The target is a DUF1858 domain-containing protein from Mycoplasmatota.

Target sequence: MTNISIHTSLAELIKTYPEIKEILLSLGYEKIESPLILKTVGRLMTLNKFSELNDISMEHLKNVFARHGFTLT

Starting nanobody: QVQLVESGGGLVQAGGSLRLSCAASGIISKNNILAWYRQDPGKQRALVARIFSRGSTYYDDSVKGRFTISRDNAKNTVHLQMNSLKPEDTAVYYCNADDPKEEIRYWGQGTQVTVSS

Folding the sequences together gives this model.
Amino acid sequence: MTNISIHTSLAELIKTYPEIKEILLSLGYEKIESPLILKTVGRLMTLNKFSELNDISMEHLKNVFARHGFTLT
Amino acid sequence: QVQLVESGGGLVQAGGSLRLSCAASGIISKNNILAWYRQDPGKQRALVARIFSRGSTYYDDSVKGRFTISRDNAKNTVHLQMNSLKPEDTAVYYCNADDPKEEIRYWGQGTQVTVSS
């Protein structure tokens, strides 16, 4: 299990763990596929904000990420 | 209502090959994550290989270089090409489709793979 912070930017998370981009796509966040969006919004977006803005509970996100070996902290 | 149906299992001698296939009988999201799991007697199902909607793959270390997962989104199928089979590969293999957005996971009924020495 790899610990990741819900307050780290999506751009930084994906730089460190490229698999996270695929997980976000599977959750329906297709915007993350755009390099422009990743370089701009992705530097400000976090999993905490993603949860709030997309009406996906933190419990839901924790379960999804745990299936891929990530512990959200 | 989605059903996953595995095929291609059977008995094979060590060093041989099998190709597992899995077909979905309903509509699944193109963003679904597709996978093969195995189950040994008395153990929980273990991930063997995973393929994301954009084609990225993950393999358990024990099968890396020998197994290849592939998907055809137009046909709603996933395959596992199993080469250089070893007796340790003997297990029931399950097809899995995961829809993380809807929190829905689909499982097949499993197909037996038996590798004799």

All structures here are computed rather than measured, so every effect on binding is a prediction.

Problem: What happens if we edit Glu103 to Asp in the binder's CDR3?

Solution: The variant scores level with the reference, the best design so far, which remains the starting nanobody. The shorter acid still rests against target His60 but trades its hydrogen bond there for a salt bridge to target Arg67, while binder Ile33 gains contact with target His68. Gains and losses seem to cancel.

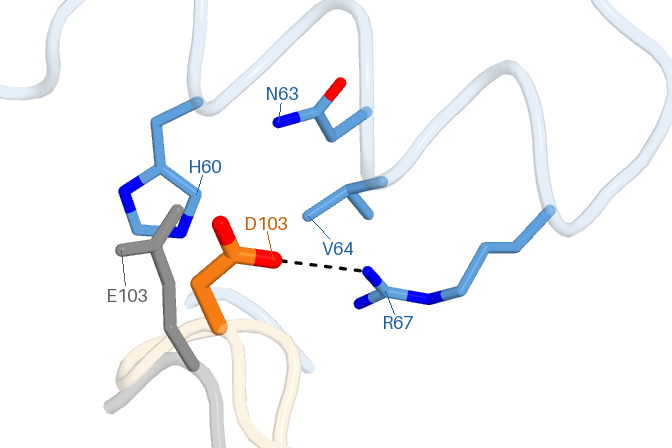
Glu103 to Asp, with the old side chain gray, the new one orange, and target His60, Asn63, Val64 and Arg67 blue. Dashes in these pictures mark polar contacts in a single prediction; the text goes by what most predictions agree on, which may be fewer bonds.

Problem: How does Asn31 to Leu fare in CDR1?

Solution: It is predicted to be harmful and is dropped. Asn31 lies against target Ser26 and hydrogen-bonds to target Glu30. Leucine's side chain cannot make that bond, a possible cause, but the variant cannot be placed reliably enough to tell.

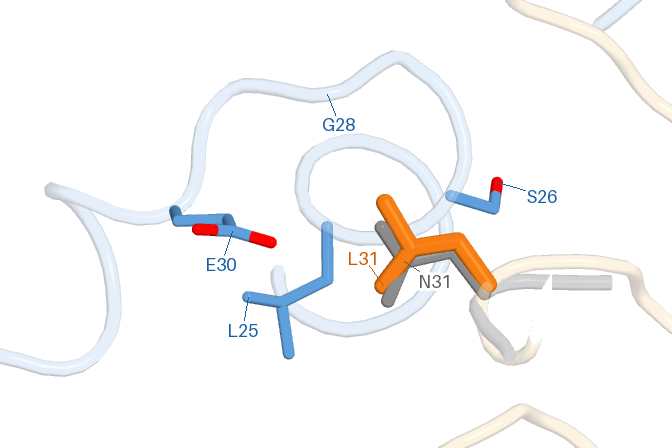
Asn31 to Leu, with target Leu25, Ser26 and Glu30.

Problem: What does Tyr58 to Lys do in CDR2?

Solution: This variant scores above the reference and replaces it. Tyrosine has no consistent partner on the target, whereas lysine forms a salt bridge with target Glu19. A flexible, positive side chain appears to suit this acidic spot.

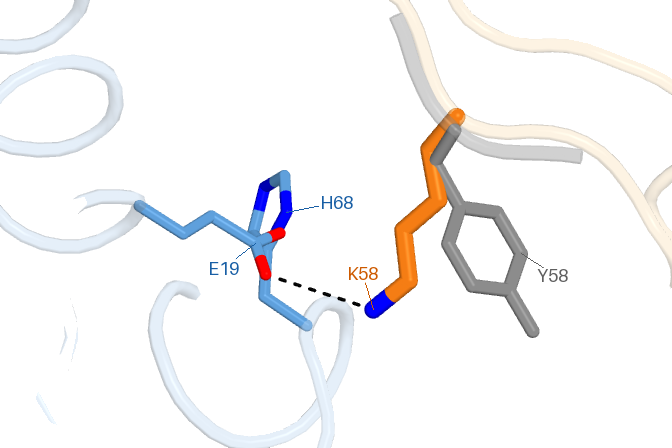
Tyr58 to Lys, with target Glu19 and His68.

Problem: With Lys58 in place, what follows from Ile33 to Leu in CDR1?

Solution: The variant scores below the reference, so isoleucine stays. Both isomers touch target Ser26, but binder Arg50 loses its hydrogen bonds to the target's His68 and Arg67 backbone, and binder Pro100 loses contact with target Leu27. Moving the side chain's branch may shift how neighbouring loops sit.

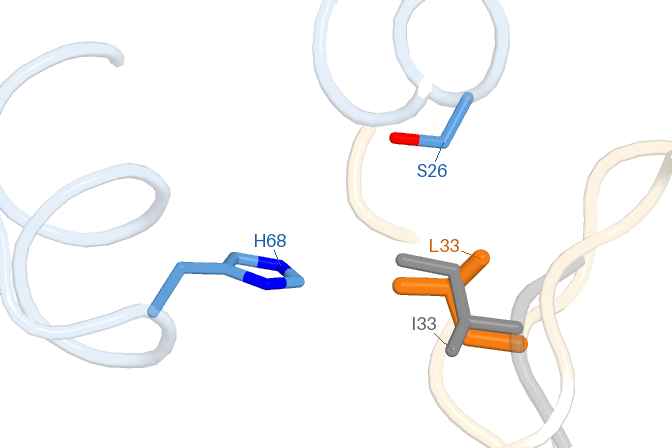
Ile33 to Leu, with target Ser26 and His68.

Problem: What about Glu103 to Thr?

Solution: It scores far below the reference and is discarded. Glutamate lies against target His60, while threonine only grazes the target's His60 and Arg67. Elsewhere, binder Asn31 loses its hydrogen bond to target Glu30, binder Arg54 gains a salt bridge there but loses packing against target Glu33, and binder Asp98 gains packing against Arg67. The lost hold on His60 plausibly contributes to the drop.

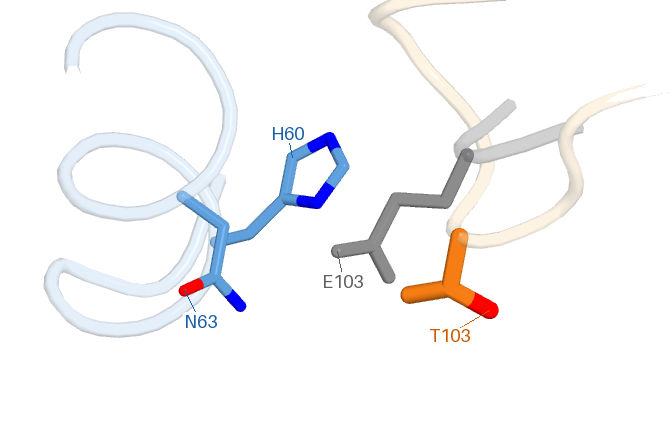
Glu103 to Thr, with target His60 and Asn63.

Problem: How does the design respond to Asp98 to Tyr in CDR3?

Solution: The edit is predicted to be very harmful, and aspartate stays. Asp98 forms a salt bridge with target Arg67, which a bulky neutral ring cannot reproduce. That is a likely cost, although the variant's placement is too uncertain to describe new contacts.

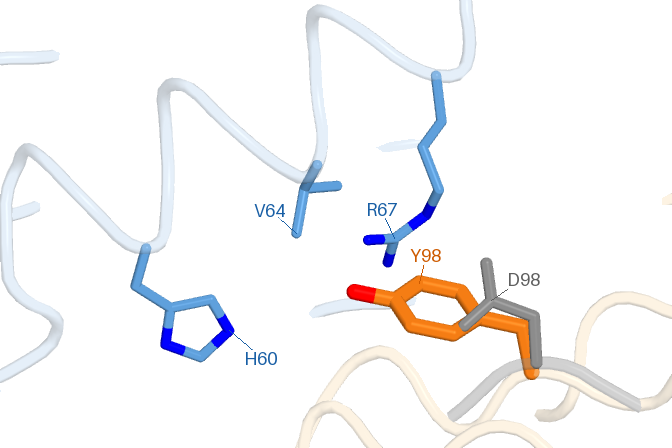
Asp98 to Tyr, laid onto the earlier design's pose, with target His60, Val64 and Arg67.

Problem: And Glu103 to Tyr?

Solution: This is predicted to be harmless, but brings no gain and is not kept. The ring preserves glutamate's contact with target His60 and spreads over the target's Asn63, Val64 and Arg67. Position 103 can apparently do without a charge if it stays well packed.

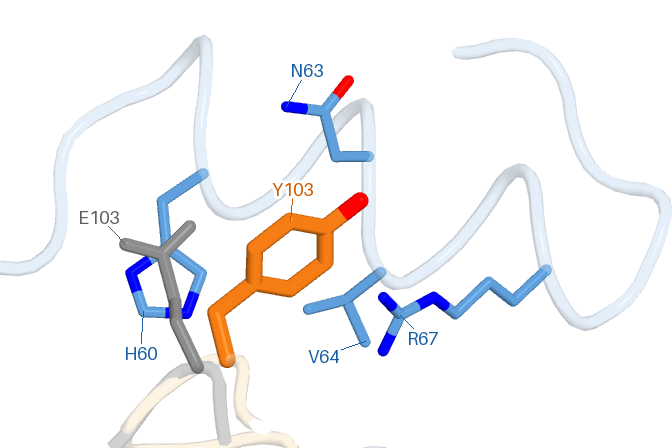
Glu103 to Tyr, with target His60, Asn63, Val64 and Arg67.

Problem: What comes of Phe52 to Trp in CDR2?

Solution: The variant scores far below the reference and is set aside. Either ring lies against the target's Glu19, Glu22 and His68. With tryptophan, however, binder Lys58 loses its salt bridge to Glu19 and binder Arg50 its hydrogen bond to His68. The larger ring may crowd these neighbours, at a cost that new contacts from the binder's Ile33, Arg54 and Ser56 do not repay.

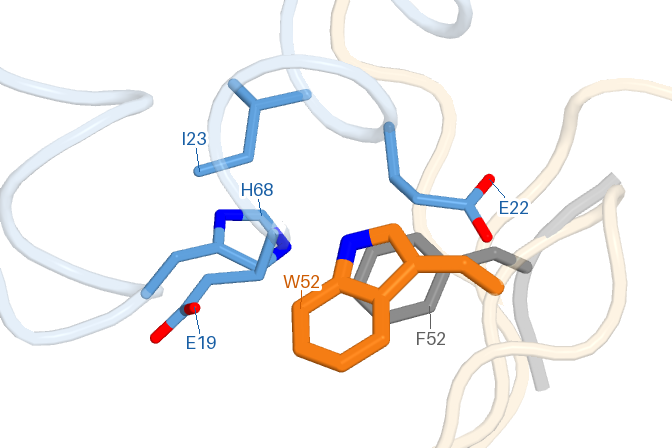
Phe52 to Trp, with target Glu19, Glu22, Ile23 and His68.

Problem: Where does Lys30 to Arg, in CDR1, leave us?

Solution: It scores about even with the reference, which stands. Lysine only brushes target Glu30, and arginine forms a salt bridge with it. Perhaps this pairing gains little over leaving both charges in water.

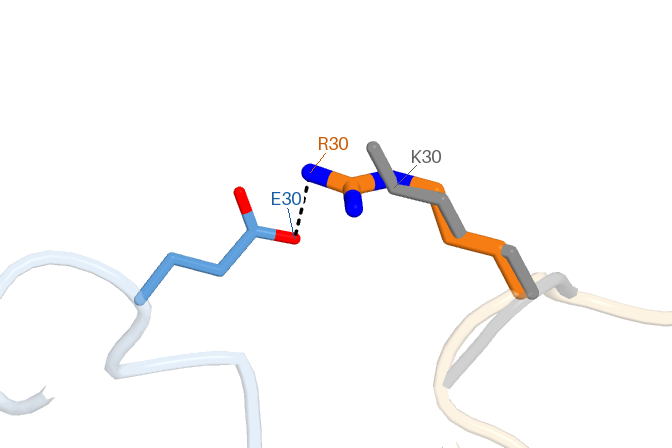
Lys30 to Arg, with target Glu30.

Problem: What is the effect of Arg54 to Gln in CDR2?

Solution: It is predicted to be harmful, so arginine remains. Arg54 lies along the target's Leu25 and Glu33 and pairs with the latter's charge. Glutamine keeps Leu25 but settles against target Glu22, with a backbone hydrogen bond. Binder Ser56 also gains a backbone bond to Glu22, while binder Asn31 loses its bond to target Glu30. The neutral contacts seem a poor substitute for the salt bridge.

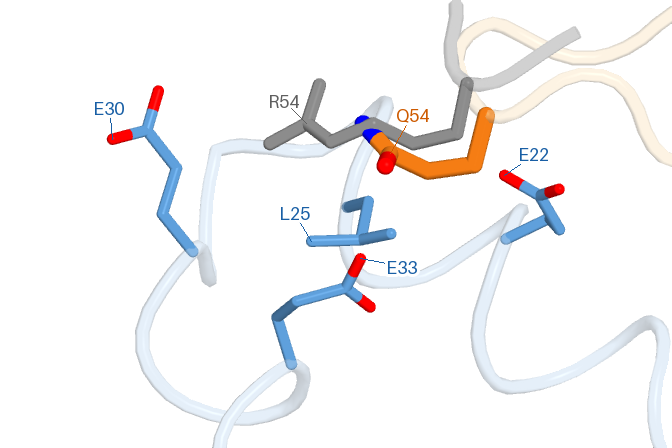
Arg54 to Gln, with target Glu22, Leu25, Glu30 and Glu33.

Problem: How does CDR3 take Pro100 to Leu?

Solution: The edit is predicted to be harmless, though it is not adopted. Both residues sit against the target's Ser26, Leu27 and Val64 and make a backbone hydrogen bond to target His60. This patch seems to need a nonpolar partner more than proline's rigid ring.

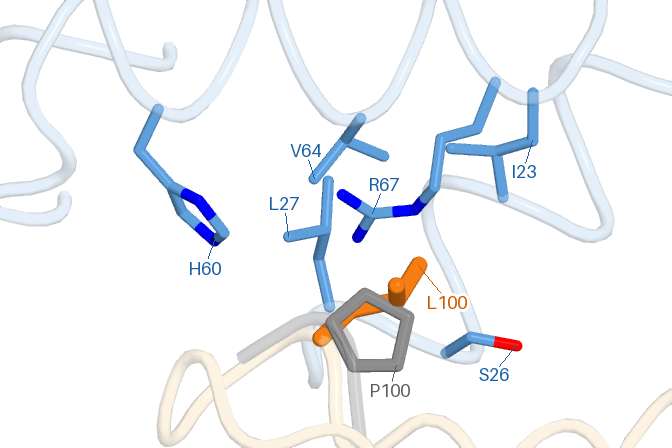
Pro100 to Leu, with target Ser26, Leu27, His60 and Val64.

Problem: What does Glu103 to Asp do in the reference carrying Lys58?

Solution: Here it scores above the reference and is carried forward. Aspartate again keeps contact with target His60 and adds a salt bridge to target Arg67. Binder Asn31 gains a backbone hydrogen bond to target Ser26, and binder Ile33 reaches target His68, while binder Arg50 loses its bond to the Arg67 backbone. In this background Glu103 already lacks its hydrogen bond to His60, so the edit may give up less than it does in the starting nanobody.

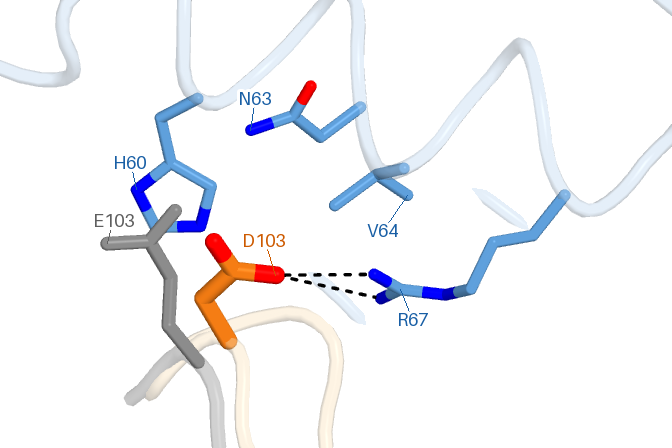
Glu103 to Asp, with target His60, Asn63, Val64 and Arg67.

Problem: With Asp103 present, how does Lys30 to Arg fare?

Solution: It scores level with the reference, and lysine stays. Lysine skims target Glu30, and arginine now finds no lasting partner, while binder Arg54 loses contact with target Leu25. Position 30 looks peripheral.

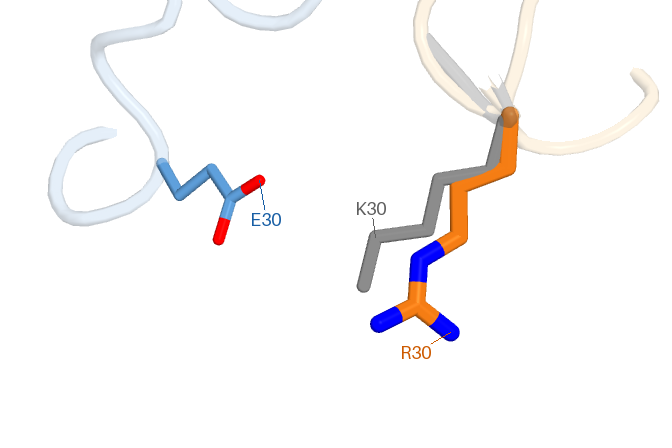
Lys30 to Arg, with target Glu30.

Problem: What should we expect from Phe52 to Tyr?

Solution: It is predicted to be harmless, leaving the reference unchanged. Tyrosine keeps the ring's contacts with the target's Glu19 and Glu22 and adds a hydrogen bond to Glu19. Binder Arg50 gains a salt bridge to Glu19, and binder Asp98 a hydrogen bond to target His68. A single ring seems to fit, but the contacts do not explain why the extra bonds bring no gain.

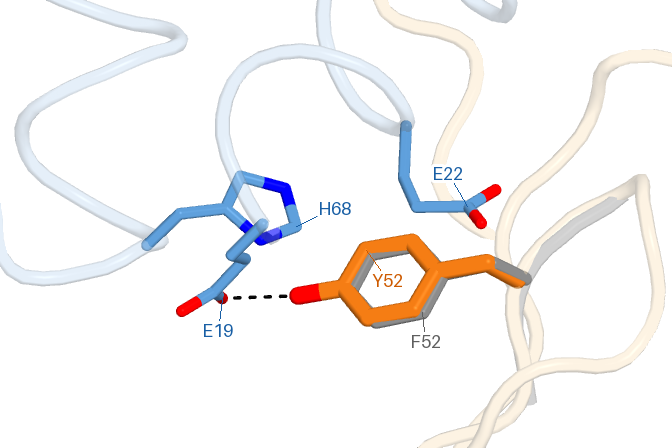
Phe52 to Tyr, with target Glu19, Glu22 and His68.

Problem: What happens when Arg105 to Glu reverses a charge in CDR3?

Solution: The edit is predicted to be helpful, and the variant becomes the reference. Arg105 presses against target Arg67, putting two positive charges close together. Glutamate keeps the contact without forming a salt bridge, so relief of repulsion is a likely reason. Meanwhile, binder Asp98 takes over from binder Arg50 in hydrogen-bonding to target His68, Arg50 pairs with target Glu19, and binder Lys101 loses contact with target Leu27.

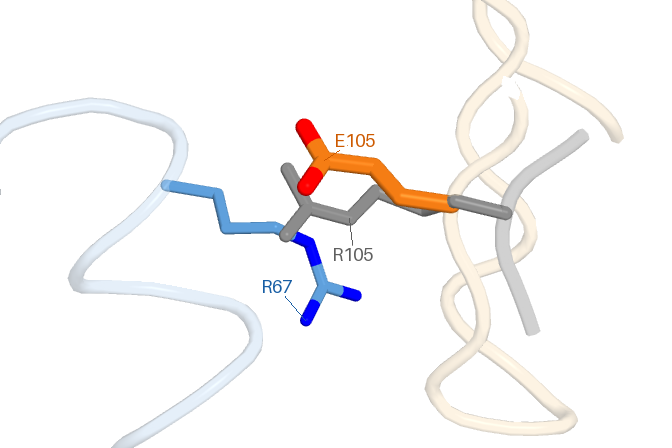
Arg105 to Glu, with target Arg67.

Problem: What happens when Glu102 to Arg reverses a charge in the same loop?

Solution: The variant scores about the same as the reference and is not kept. Either side chain only grazes target His60, which suggests that charge matters little here.

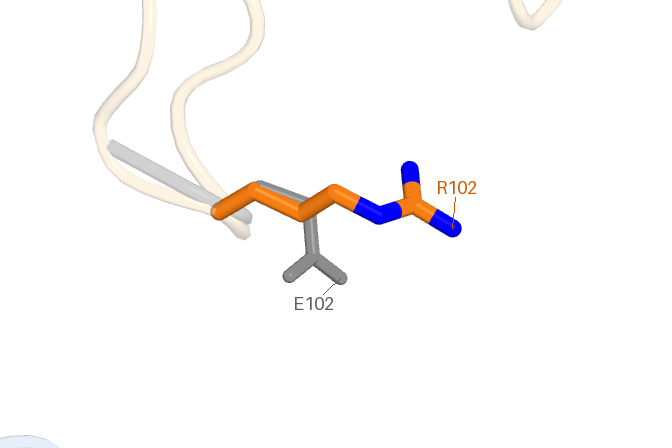
Glu102 to Arg, with no target residue near enough to draw.

The best design combines Tyr58 to Lys, Glu103 to Asp and Arg105 to Glu. It scores far above the starting nanobody, and its interface is predicted with confidence.

Final sequence: QVQLVESGGGLVQAGGSLRLSCAASGIISKNNILAWYRQDPGKQRALVARIFSRGSTKYDDSVKGRFTISRDNAKNTVHLQMNSLKPEDTAVYYCNADDPKEDIEYWGQGTQVTVSS

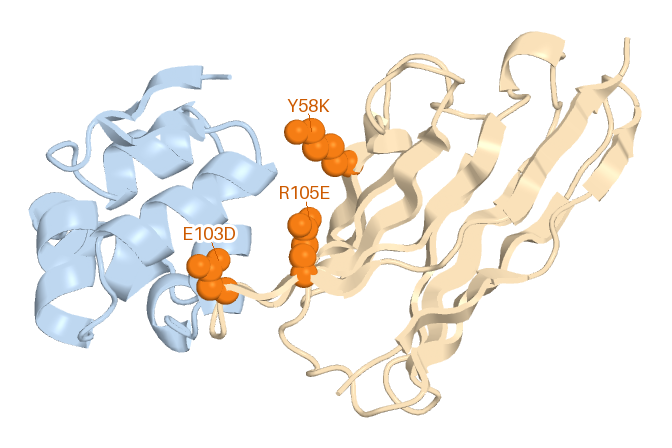
The whole final complex, with the target pale blue, the binder pale orange, and the edited Lys58, Asp103 and Glu105 as orange spheres.

What, then, does this target want from a binder? The predictions favor complementary charges in two regions. In CDR2, they favor positive side chains: Arg50 and Lys58 facing target Glu19, and Arg54 facing target Glu33. In CDR3, they favor acids around target Arg67, with Asp98 and Asp103 forming salt bridges and Glu105 alongside.

Elsewhere they favor a close fit: Asn31 and Ile33 at target Ser26, phenylalanine or tyrosine at binder position 52 against the target's Glu19 and Glu22, and proline or leucine at 100 against the target's Leu27 and Val64. They argue against tryptophan at 52, threonine at 103, leucine at 31 or 33, a positive charge at 105, and giving up the salt bridges at 54 or 98.